Substitutions in an antibody Fv against a DUF4440 protein

The target is a DUF4440 domain-containing protein from Nocardiopsis.

Target sequence: MDPTSAVHEAITAEMRLLEPDLRADPTRARALLAPDFTEYGSSGTVYDRAAILDLLQHHNSGPAVRHRPHVHHMAGRQLAPGLVQLTYTTSTTGHRSLRSSLWRQDSDHTWRCFFHQATPTRP

Starting heavy chain (HC) and light chain (LC), each numbered sequentially: VH: EVQLQQSGPELVKPGASVKISCKASGYTFTSGQMHWVKQSHGKSLEWVGYTIPNIGYAGYNQKFKSKATLTLDNSSRTAYMELRSLTSEDSAVYYCVRDSDRNPFEAFAYWGQGTTLTVSS VL: DIKMTQSPSSMYASLGERVTITCKASQGIDGELSWFQQKPGKSPKTLIYRASNLKDGVPSRFSGSGSGQDYSLTISSLEYEDMGIYYCLQSDLYPLTFGAGTKLELK

Structure prediction before any mutation:
């Protein structure tokens, strides 16, 4: 497997999850998240896939669309065949977060995120 | 050890409102989600909705959105469910339920003891 | 909403028998299924999470299996204390939904 191709696919998928139209569609968003998906949110709450999909759908009906995060310093590395780590920073009005995601390629060759963590920083 | 202690039984008249409490102990209240479940007269369990303490978010089953209001008091580690415009169909046992904070894959790991609500004239 | 069809609605079985209860989801739920036991006058108690994982403290005679839309709970050798009502829950998508329950009675 080509490490550059794996990292590129994971970055592409991560950026799709940040798009407002995909986030508002729980069927499409679910397709990018593993069943065992876990998020350690910036508030210190642990979320499973179902809760994240509910929050994504709930937050895309107005102000959330207007406040898309700006992505900075996106980087990826392949930790093992079919396993990619992404790190990046997001910023919105008054909020900055360091982020890490883990992406796994399933047996059907589909990439799915199974872990995300956000650490808030001061502006 | 995780414990969810609910308020006691309620006997109320139709048209009234009631507020059921669920006090959590034995772990960090704000690290996870609290769910509410209705069980009426031996019928199947119904999910009412949930709350996320750290962000003050409440999500609802659409069936209950006009009936229930879910709130939190983080300082007292207590979740609340208010039921309004009560009818006999609201008579049920109501549970607060918590997912595991040590195993995020373990849904509905801890249940309160239940609060029996009886709506009668 | 994901509909959970649980079968049978009730059953009788003898001590030592193998018992199987099923749940079918109206769509694939990726193994996000839990099983609960409820005894009269008590809160439900979690037995199985994520289709096949036995919760700590639950006897090993309980097991879960299934994928996609079709899931089963099996008691390999029924004991007196297993009497009660069993429920499944899908936790794949909100609203979370339960099966209608299976009342297990001893002969």
């Amino acid at each position: 497997m080509d490490p550059t191709s794996a990292v590129h696919e994971a970055i592409t998928a991560e950026m799709r999850l940040l798009e407002p139209d995909l986030r508002a569609d729980p069927t499409r968003a679910r397709a990018l998240l593993a069943p065992d998906f876990t998020e350690y949110g910036s508030s210190g709450t642990v979320y499973d896939r179902a809760a994240i999909l509910d929050l994504l759908q709930h937050h895309n009906s107005g102000p959330a669309v207007r406040h898309r995060p700006h992505v900075h310093h996106m980087a990826g590395r392949q930790l093992a065949p079919g396993l990619v780590q992404l790190t990046y920073t997001t910023s919105t009005t008054g909020h900055r977060s360091l982020r890490s995601s883990l992406w796994r390629q399933d047996s059907d060759h589909t990439w799915r995120c199974f872990f995300h963590q956000a650490t808030p920083t001061r502006p | 050890e995780v414990q969810l202690q609910q308020s006691g039984p309620e006997l109320v008249k139709p048209g009234a409102s009631v507020k059921i409490s669920c006090k959590a102990s034995g772990y960090t209240f704000t690290s996870g989600q609290m769910h509410w479940v209705k069980q009426s007269h031996g019928k199947s369990l119904e999910w009412v909705g949930y709350t996320i303490p750290n962000i003050g978010y409440a999500g609802y089953n659409q069936k209950f959105k006009s009936k229930a209001t879910l709130t939190l008091d983080n300082s007292s580690r207590t979740a609340y469910m208010e039921l309004r415009s009560l009818t006999s169909e609201d008579s049920a046992v109501y549970y607060c339920v918590r997912d595991s904070d040590r195993n995020p894959f373990e849904a509905f790991a801890y249940w309160g003891q239940g609060t029996t609500l009886t709506v009668s004239s | 909403d994901i509909k959970m069809t649980q079968s049978p609605s009730s059953m009788y079985a003898s001590l030592g028998e193998r018992v199987t209860i099923t749940c079918k989801a109206s769509q694939g739920i990726d193994g996000e299924l839990s099983w609960f036991q409820q005894k009269p006058g008590k809160s439900p108690k979690t037995l199985i999470y994520r289709a096949s994982n036995l919760k700590d403290g639950v006897p090993s005679r309980f097991s879960g299996s299934g994928s996609g839309q079709d899931y089963s709970l099996t008691i390999s050798s029924l004991e007196y204390e297993d009497m009660g009502i069993y429920y499944c829950l899908q936790s794949d998508l909100y609203p979370l939904t339960f099966g209608a329950g299976t009342k297990l009675e001893l002969k």

All structures and outcomes described here come from computational prediction, and none has been measured in an experiment.

Trial 1. Three substitutions go in together: HC tyrosine 57 to leucine, LC aspartate 30 to glutamine and LC tyrosine 94 to aspartate. In the starting design, which serves as the reference, HC Tyr57 hydrogen bonds to target Asp54 and lies against Leu55 and His58. LC Asp30 forms salt bridges with target Arg30 and Arg49 and touches Pro35, while LC Tyr94 covers target Ala50, Ala51 and Asp54. The variant is predicted to bind far worse. It has no reliable placement on the target. Losing a hydroxyl, losing charge pairing and adding an acid near target Asp54 could each contribute, but this trial cannot separate them.

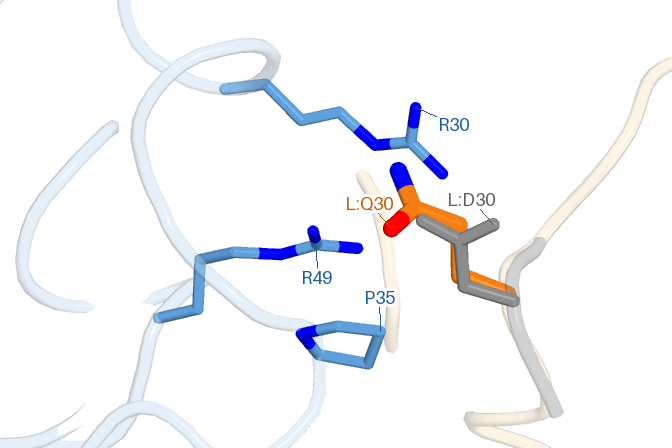
LC aspartate 30 to glutamine, with the old side chain in gray, the new one in orange, and target Arg30, Pro35 and Arg49 in blue. The close-ups each come from a single predicted structure, whose polar contacts are dashed; some don't hold up in repeat predictions, and the text doesn't count them.

Trial 2. The substitution is LC leucine 93 to valine, in CDR-L3, where the leucine rests against target Arg30. It is predicted to impair binding severely. No dependable bound structure emerges. Both side chains are hydrophobic, so the particular reach and shape of leucine probably matter beside this arginine.

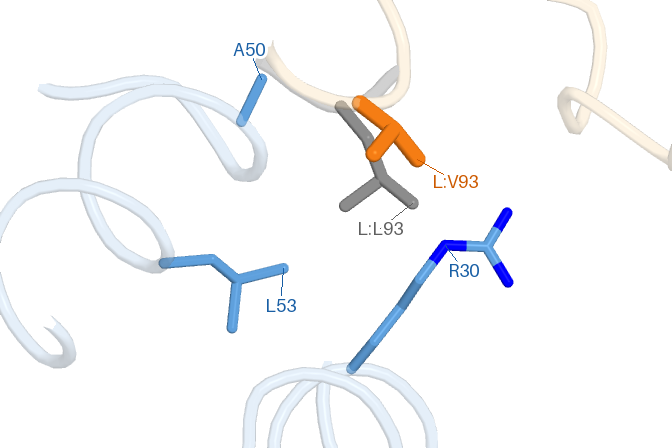
LC leucine 93 to valine, with target Arg30, Ala50 and Leu53.

Trial 3. HC asparagine 103 to threonine alters a CDR-H3 residue that has no consistent contact with the target. The variant is predicted to bind better and becomes the reference. HC Thr103 brushes the target strand residues Thr38 and Tyr40. HC Phe105 shifts from target Asp36 to Val46 and Asp48, LC Glu32 meets target Pro35, and HC Asn54 loses its hydrogen bond to target Thr45. Since threonine's own contacts are light, its branched side chain may act mainly by changing how the loop sits.

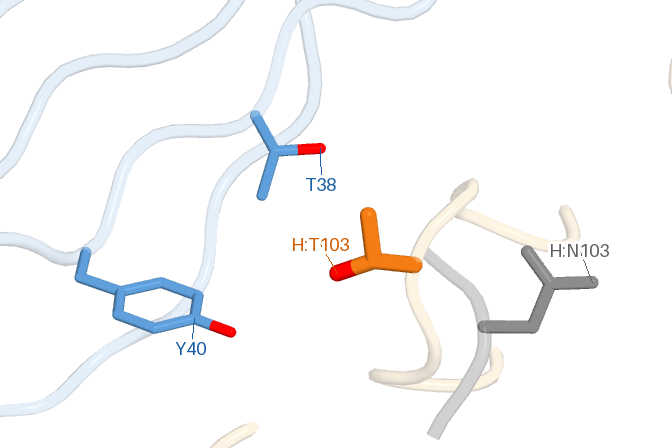
HC asparagine 103 to threonine, with target Thr38 and Tyr40.

Trial 4. LC leucine 93 to lysine replaces the side chain lying against target Arg30. This is predicted to be very harmful. The complex cannot be modelled with confidence. Lysine is long enough to reach the arginine, but plausibly repels it and lacks leucine's branched nonpolar tip. Together with valine, it suggests a narrow preference at this position.

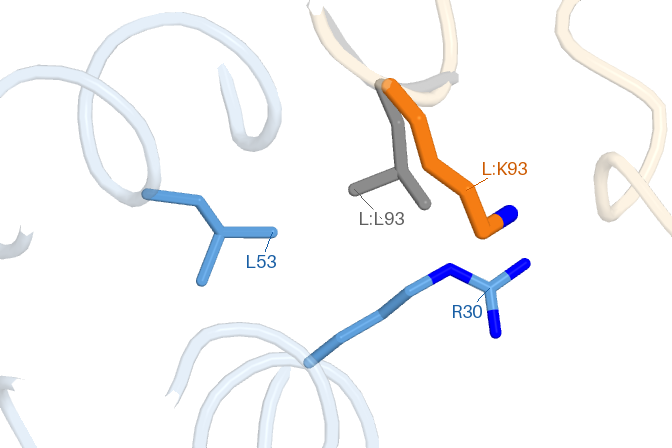
LC leucine 93 to lysine, beside target Arg30 and Leu53.

Trial 5. In CDR-H1, HC serine 31 to asparagine changes a residue whose backbone hydrogen bonds to the backbone of target Val46. Predicted binding stays about the same, and the reference keeps serine. HC Asn31 makes the same bond, which likely explains the tolerance, since neither side chain takes part in it.

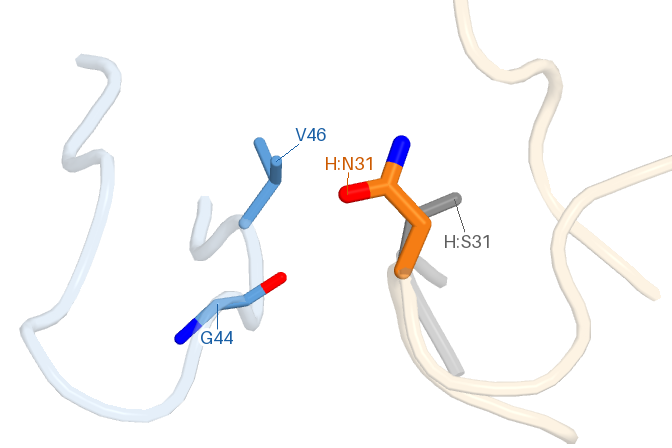
HC serine 31 to asparagine, with target Gly44 and Val46.

Trial 6. HC tyrosine 50 to phenylalanine falls in CDR-H2, where the tyrosine both leans on target Asp54 and hydrogen bonds to it. The design is predicted to bind worse. HC Phe50 retains the ring contact but cannot form the bond. Because the residues differ only by a hydroxyl, that bond to the target helix appears to be a real contributor.

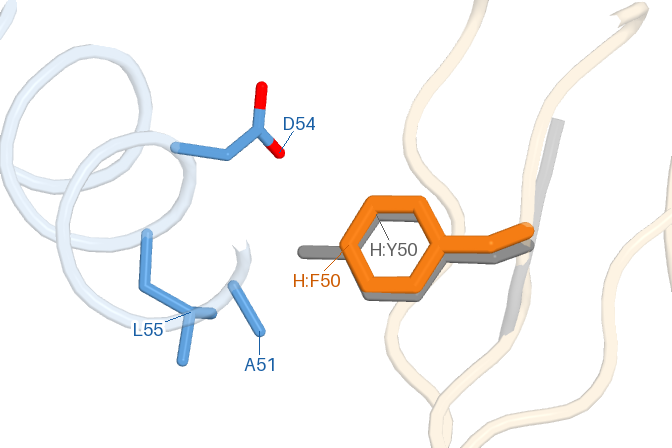
HC tyrosine 50 to phenylalanine, facing target Ala51, Asp54 and Leu55.

Trial 7. LC isoleucine 29 to glutamine changes a CDR-L1 residue that only grazes target Arg30. The substitution is predicted to impair binding. LC Gln29 grazes the same arginine, and LC Asp30 gains close contact with target Arg49, so the contacts do not explain the result. Possibly the hydrophobic isoleucine supports the loop from within.

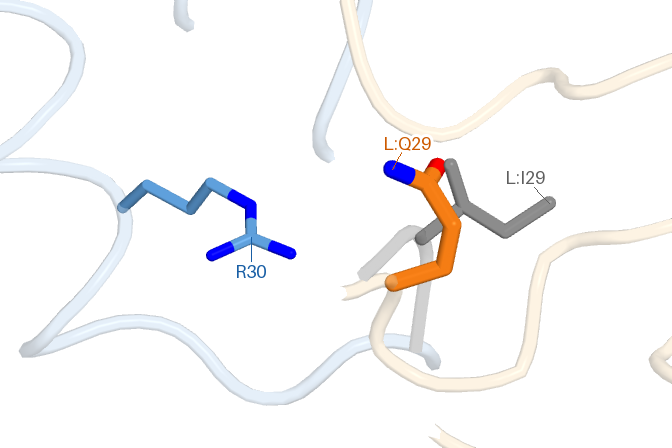
LC isoleucine 29 to glutamine, near target Arg30.

Trial 8. This trial combines HC serine 31 to arginine, HC glutamine 33 to glutamate and LC aspartate 30 to glutamate. HC Ser31 and HC Gln33 both hydrogen bond to the backbone of target Val46, and LC Asp30 pairs with target Arg30 and Arg49 while touching Pro35. Together the substitutions are predicted to impair binding greatly. There is no trustworthy structure from which to read new contacts. HC Arg31 adds bulk and charge, HC Glu33 lacks glutamine's hydrogen bond donor, and LC Glu30 might overreach its arginine partners, but none can be singled out.

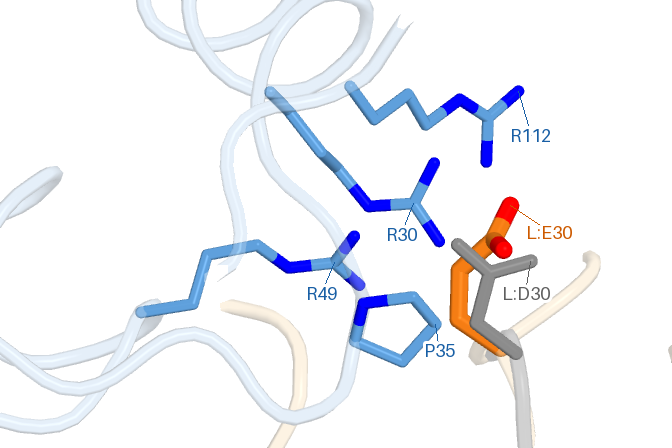
LC aspartate 30 to glutamate, among target Arg30, Pro35, Arg49 and Arg112.

Trial 9. LC tyrosine 94 to aspartate now comes alone, replacing the CDR-L3 ring that lies across target Ala50, Ala51 and Asp54. The variant is predicted to bind much worse. Its position on the target is uncertain. A short, charged side chain probably suits this partly nonpolar helix face poorly and is repelled by target Asp54. This substitution could by itself account for trial 1, though that does not clear the other two.

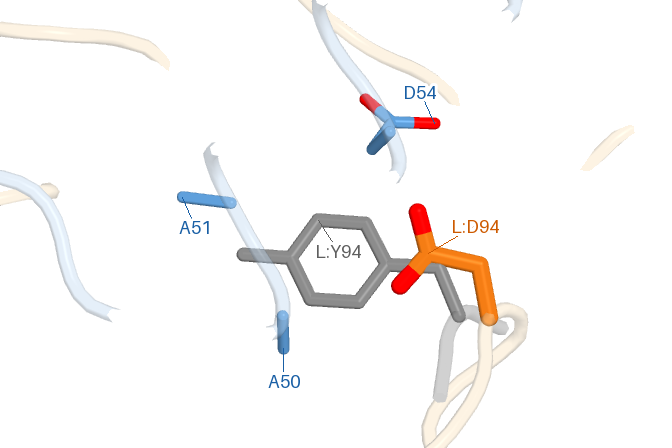
LC tyrosine 94 to aspartate, with target Ala50, Ala51 and Asp54.

Trial 10. HC tyrosine 57 to aspartate affects a CDR-H2 residue that, in the reference, hydrogen bonds to target Asp54 and sits against Leu55. The change is predicted to be severely harmful. No convincing binding arrangement is found. The likely reason echoes trial 9, with a ring giving way to a carboxylate that faces the same target acid.

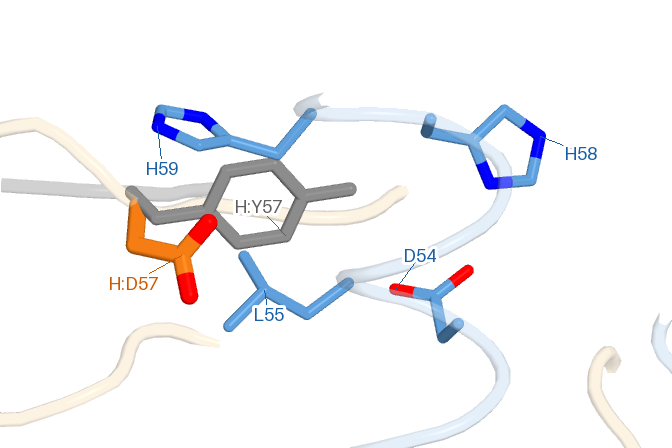
HC tyrosine 57 to aspartate, with target Asp54, Leu55, His58 and His59.

Trial 11. LC glutamate 32 to aspartate shortens a CDR-L1 side chain that contacts target Pro35. It is predicted to be harmless but brings no gain, so the reference stands. LC Asp32 just skims target Pro35 and Arg49. HC Asn54 recovers its bond to target Thr45, and HC Asp99 is no longer close to the like charge of target Asp48. These changes may offset one another, or may each matter little.

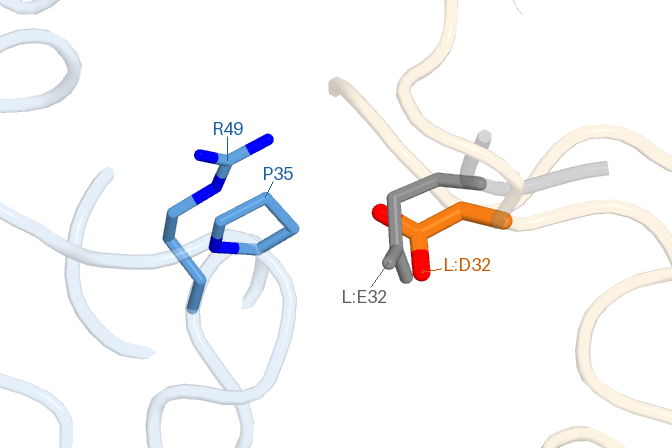
LC glutamate 32 to aspartate, near target Pro35 and Arg49.

Trial 12. LC tyrosine 94 to leucine exchanges the ring over target Ala50, Ala51 and Asp54 for an aliphatic group. The variant is predicted to bind about as well as the reference and is not carried forward. LC Leu94 keeps only the contact with target Asp54, while target Thr45 gains a hydrogen bond from HC Asn54 and loses contact with HC Ile52. Set beside aspartate, leucine suggests that a sizeable uncharged side chain is enough here, aromatic or not.

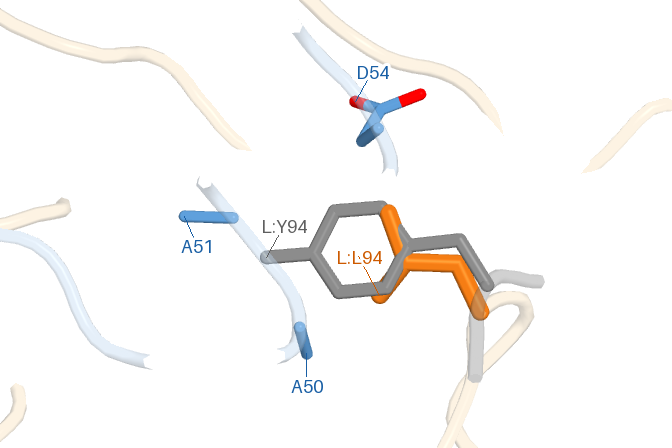
LC tyrosine 94 to leucine, with target Ala50, Ala51 and Asp54.

Trial 13. The substitution is LC aspartate 92 to phenylalanine, at a CDR-L3 position that forms salt bridges with target Arg30 and Arg49. Much worse binding is predicted. The Fv has no well-defined position on the target. A bulky neutral ring cannot pair with the arginines, and LC Asp30, which shares those partners, apparently cannot compensate.

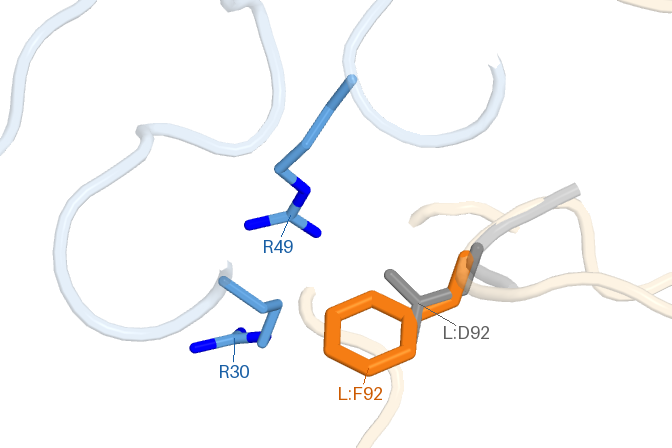
LC aspartate 92 to phenylalanine, beside target Arg30 and Arg49.

Trial 14. HC phenylalanine 105 to tyrosine adds a hydroxyl to the CDR-H3 ring resting on target Val46 and Asp48. This is predicted to be neutral, and phenylalanine stays in the reference. HC Tyr105 holds both contacts and adds target Tyr47, and HC Asn54 again bonds to target Thr45. The shared ring probably does the useful work, as the extra contacts bring no evident benefit.

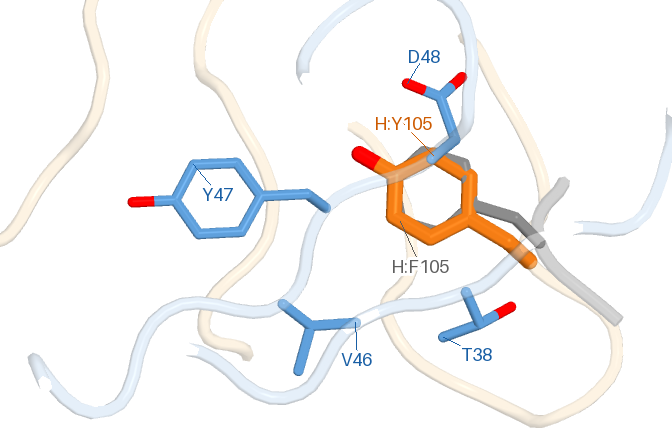
HC phenylalanine 105 to tyrosine, with target Thr38, Val46, Tyr47 and Asp48.

Trial 15. Three substitutions go in together: HC glutamine 33 to histidine, HC alanine 107 to arginine and LC glycine 31 to tyrosine. HC Gln33 hydrogen bonds to the backbone of target Val46, and the other two have no lasting target contact. The combination is predicted to improve binding, and all three enter the reference. HC His33 preserves the hydrogen bond, HC Arg107 in CDR-H3 forms a salt bridge with target Asp48, and LC Tyr31 finds no steady partner. HC Asp99 no longer sits near target Asp48, HC Tyr57 regains contact with target His58, and LC Glu32 leaves target Pro35. Better charge matching around target Asp48 is a plausible reason, although no variant isolates the arginine.

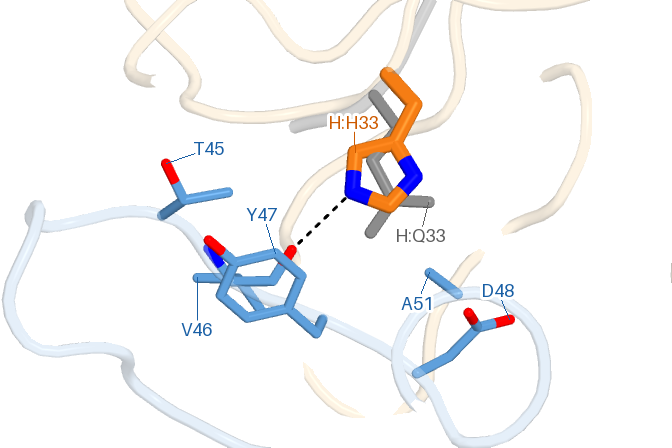
HC glutamine 33 to histidine, with target Thr45, Val46, Tyr47, Asp48 and Ala51.

Trial 16. HC serine 31 to asparagine is tried on the current reference, where the serine makes only glancing contact with target Gly44, Thr45 and Val46. The substitution is predicted to be helpful and is kept. HC Asn31 settles against target Val46, while HC Ile52 loses contact with target Thr45 and HC Ile55 with target Leu55. The difference from trial 5 likely reflects context: serine no longer makes its backbone bond in this reference, so a larger side chain has something to add.

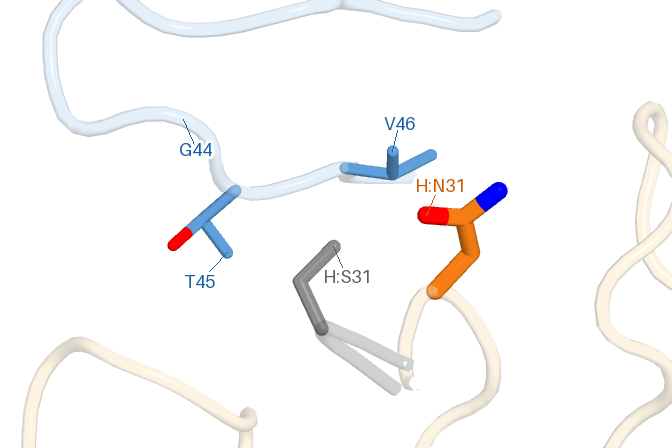
HC serine 31 to asparagine, with target Gly44, Thr45 and Val46.

The best design overall is that of trial 16, which is predicted to bind far better than the start. It carries HC Asn31, HC His33, HC Thr103, HC Arg107 and LC Tyr31.

Final sequence: VH: EVQLQQSGPELVKPGASVKISCKASGYTFTNGHMHWVKQSHGKSLEWVGYTIPNIGYAGYNQKFKSKATLTLDNSSRTAYMELRSLTSEDSAVYYCVRDSDRTPFERFAYWGQGTTLTVSS VL: DIKMTQSPSSMYASLGERVTITCKASQGIDYELSWFQQKPGKSPKTLIYRASNLKDGVPSRFSGSGSGQDYSLTISSLEYEDMGIYYCLQSDLYPLTFGAGTKLELK

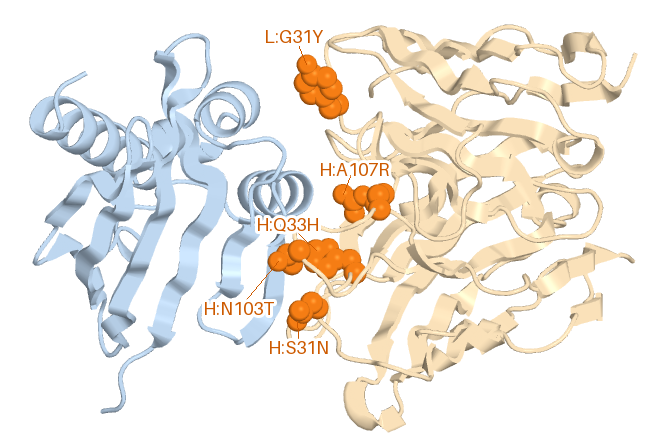
The whole final complex, with the target in pale blue, the binder in pale orange, and side chains that differ from the start as orange spheres.

The predictions favor a binder that matches three neighboring parts of this target. At the basic patch of target Arg30 and Arg49, they favor aspartates at LC 30 and LC 92, with LC Asp30 also reaching target Arg112 in the final model. Of the two, only LC Asp92 is tested alone. The adjacent LC Ile29 and LC Leu93 are best kept, even though neither is a prominent contact in the final complex.

On the helix around target Asp54, the predictions favor tyrosines at HC 50 and HC 57, which supply both a ring and a hydrogen bond, and a large uncharged residue such as tyrosine or leucine at LC 94.

Along the strand from target Thr45 to Asp48, they favor a hydrogen bonding side chain at HC 33, an aromatic ring at HC 105 and, in the final context, asparagine at HC 31, with threonine at HC 103 beside target Thr38. Arginine at HC 107 complements target Asp48, though its support comes from a combined trial.

The changes to avoid, by these predictions, are acids facing target Asp54, loss of the HC Tyr50 hydroxyl, a bulky neutral ring at LC 92, valine or lysine at LC 93, and glutamine at LC 29.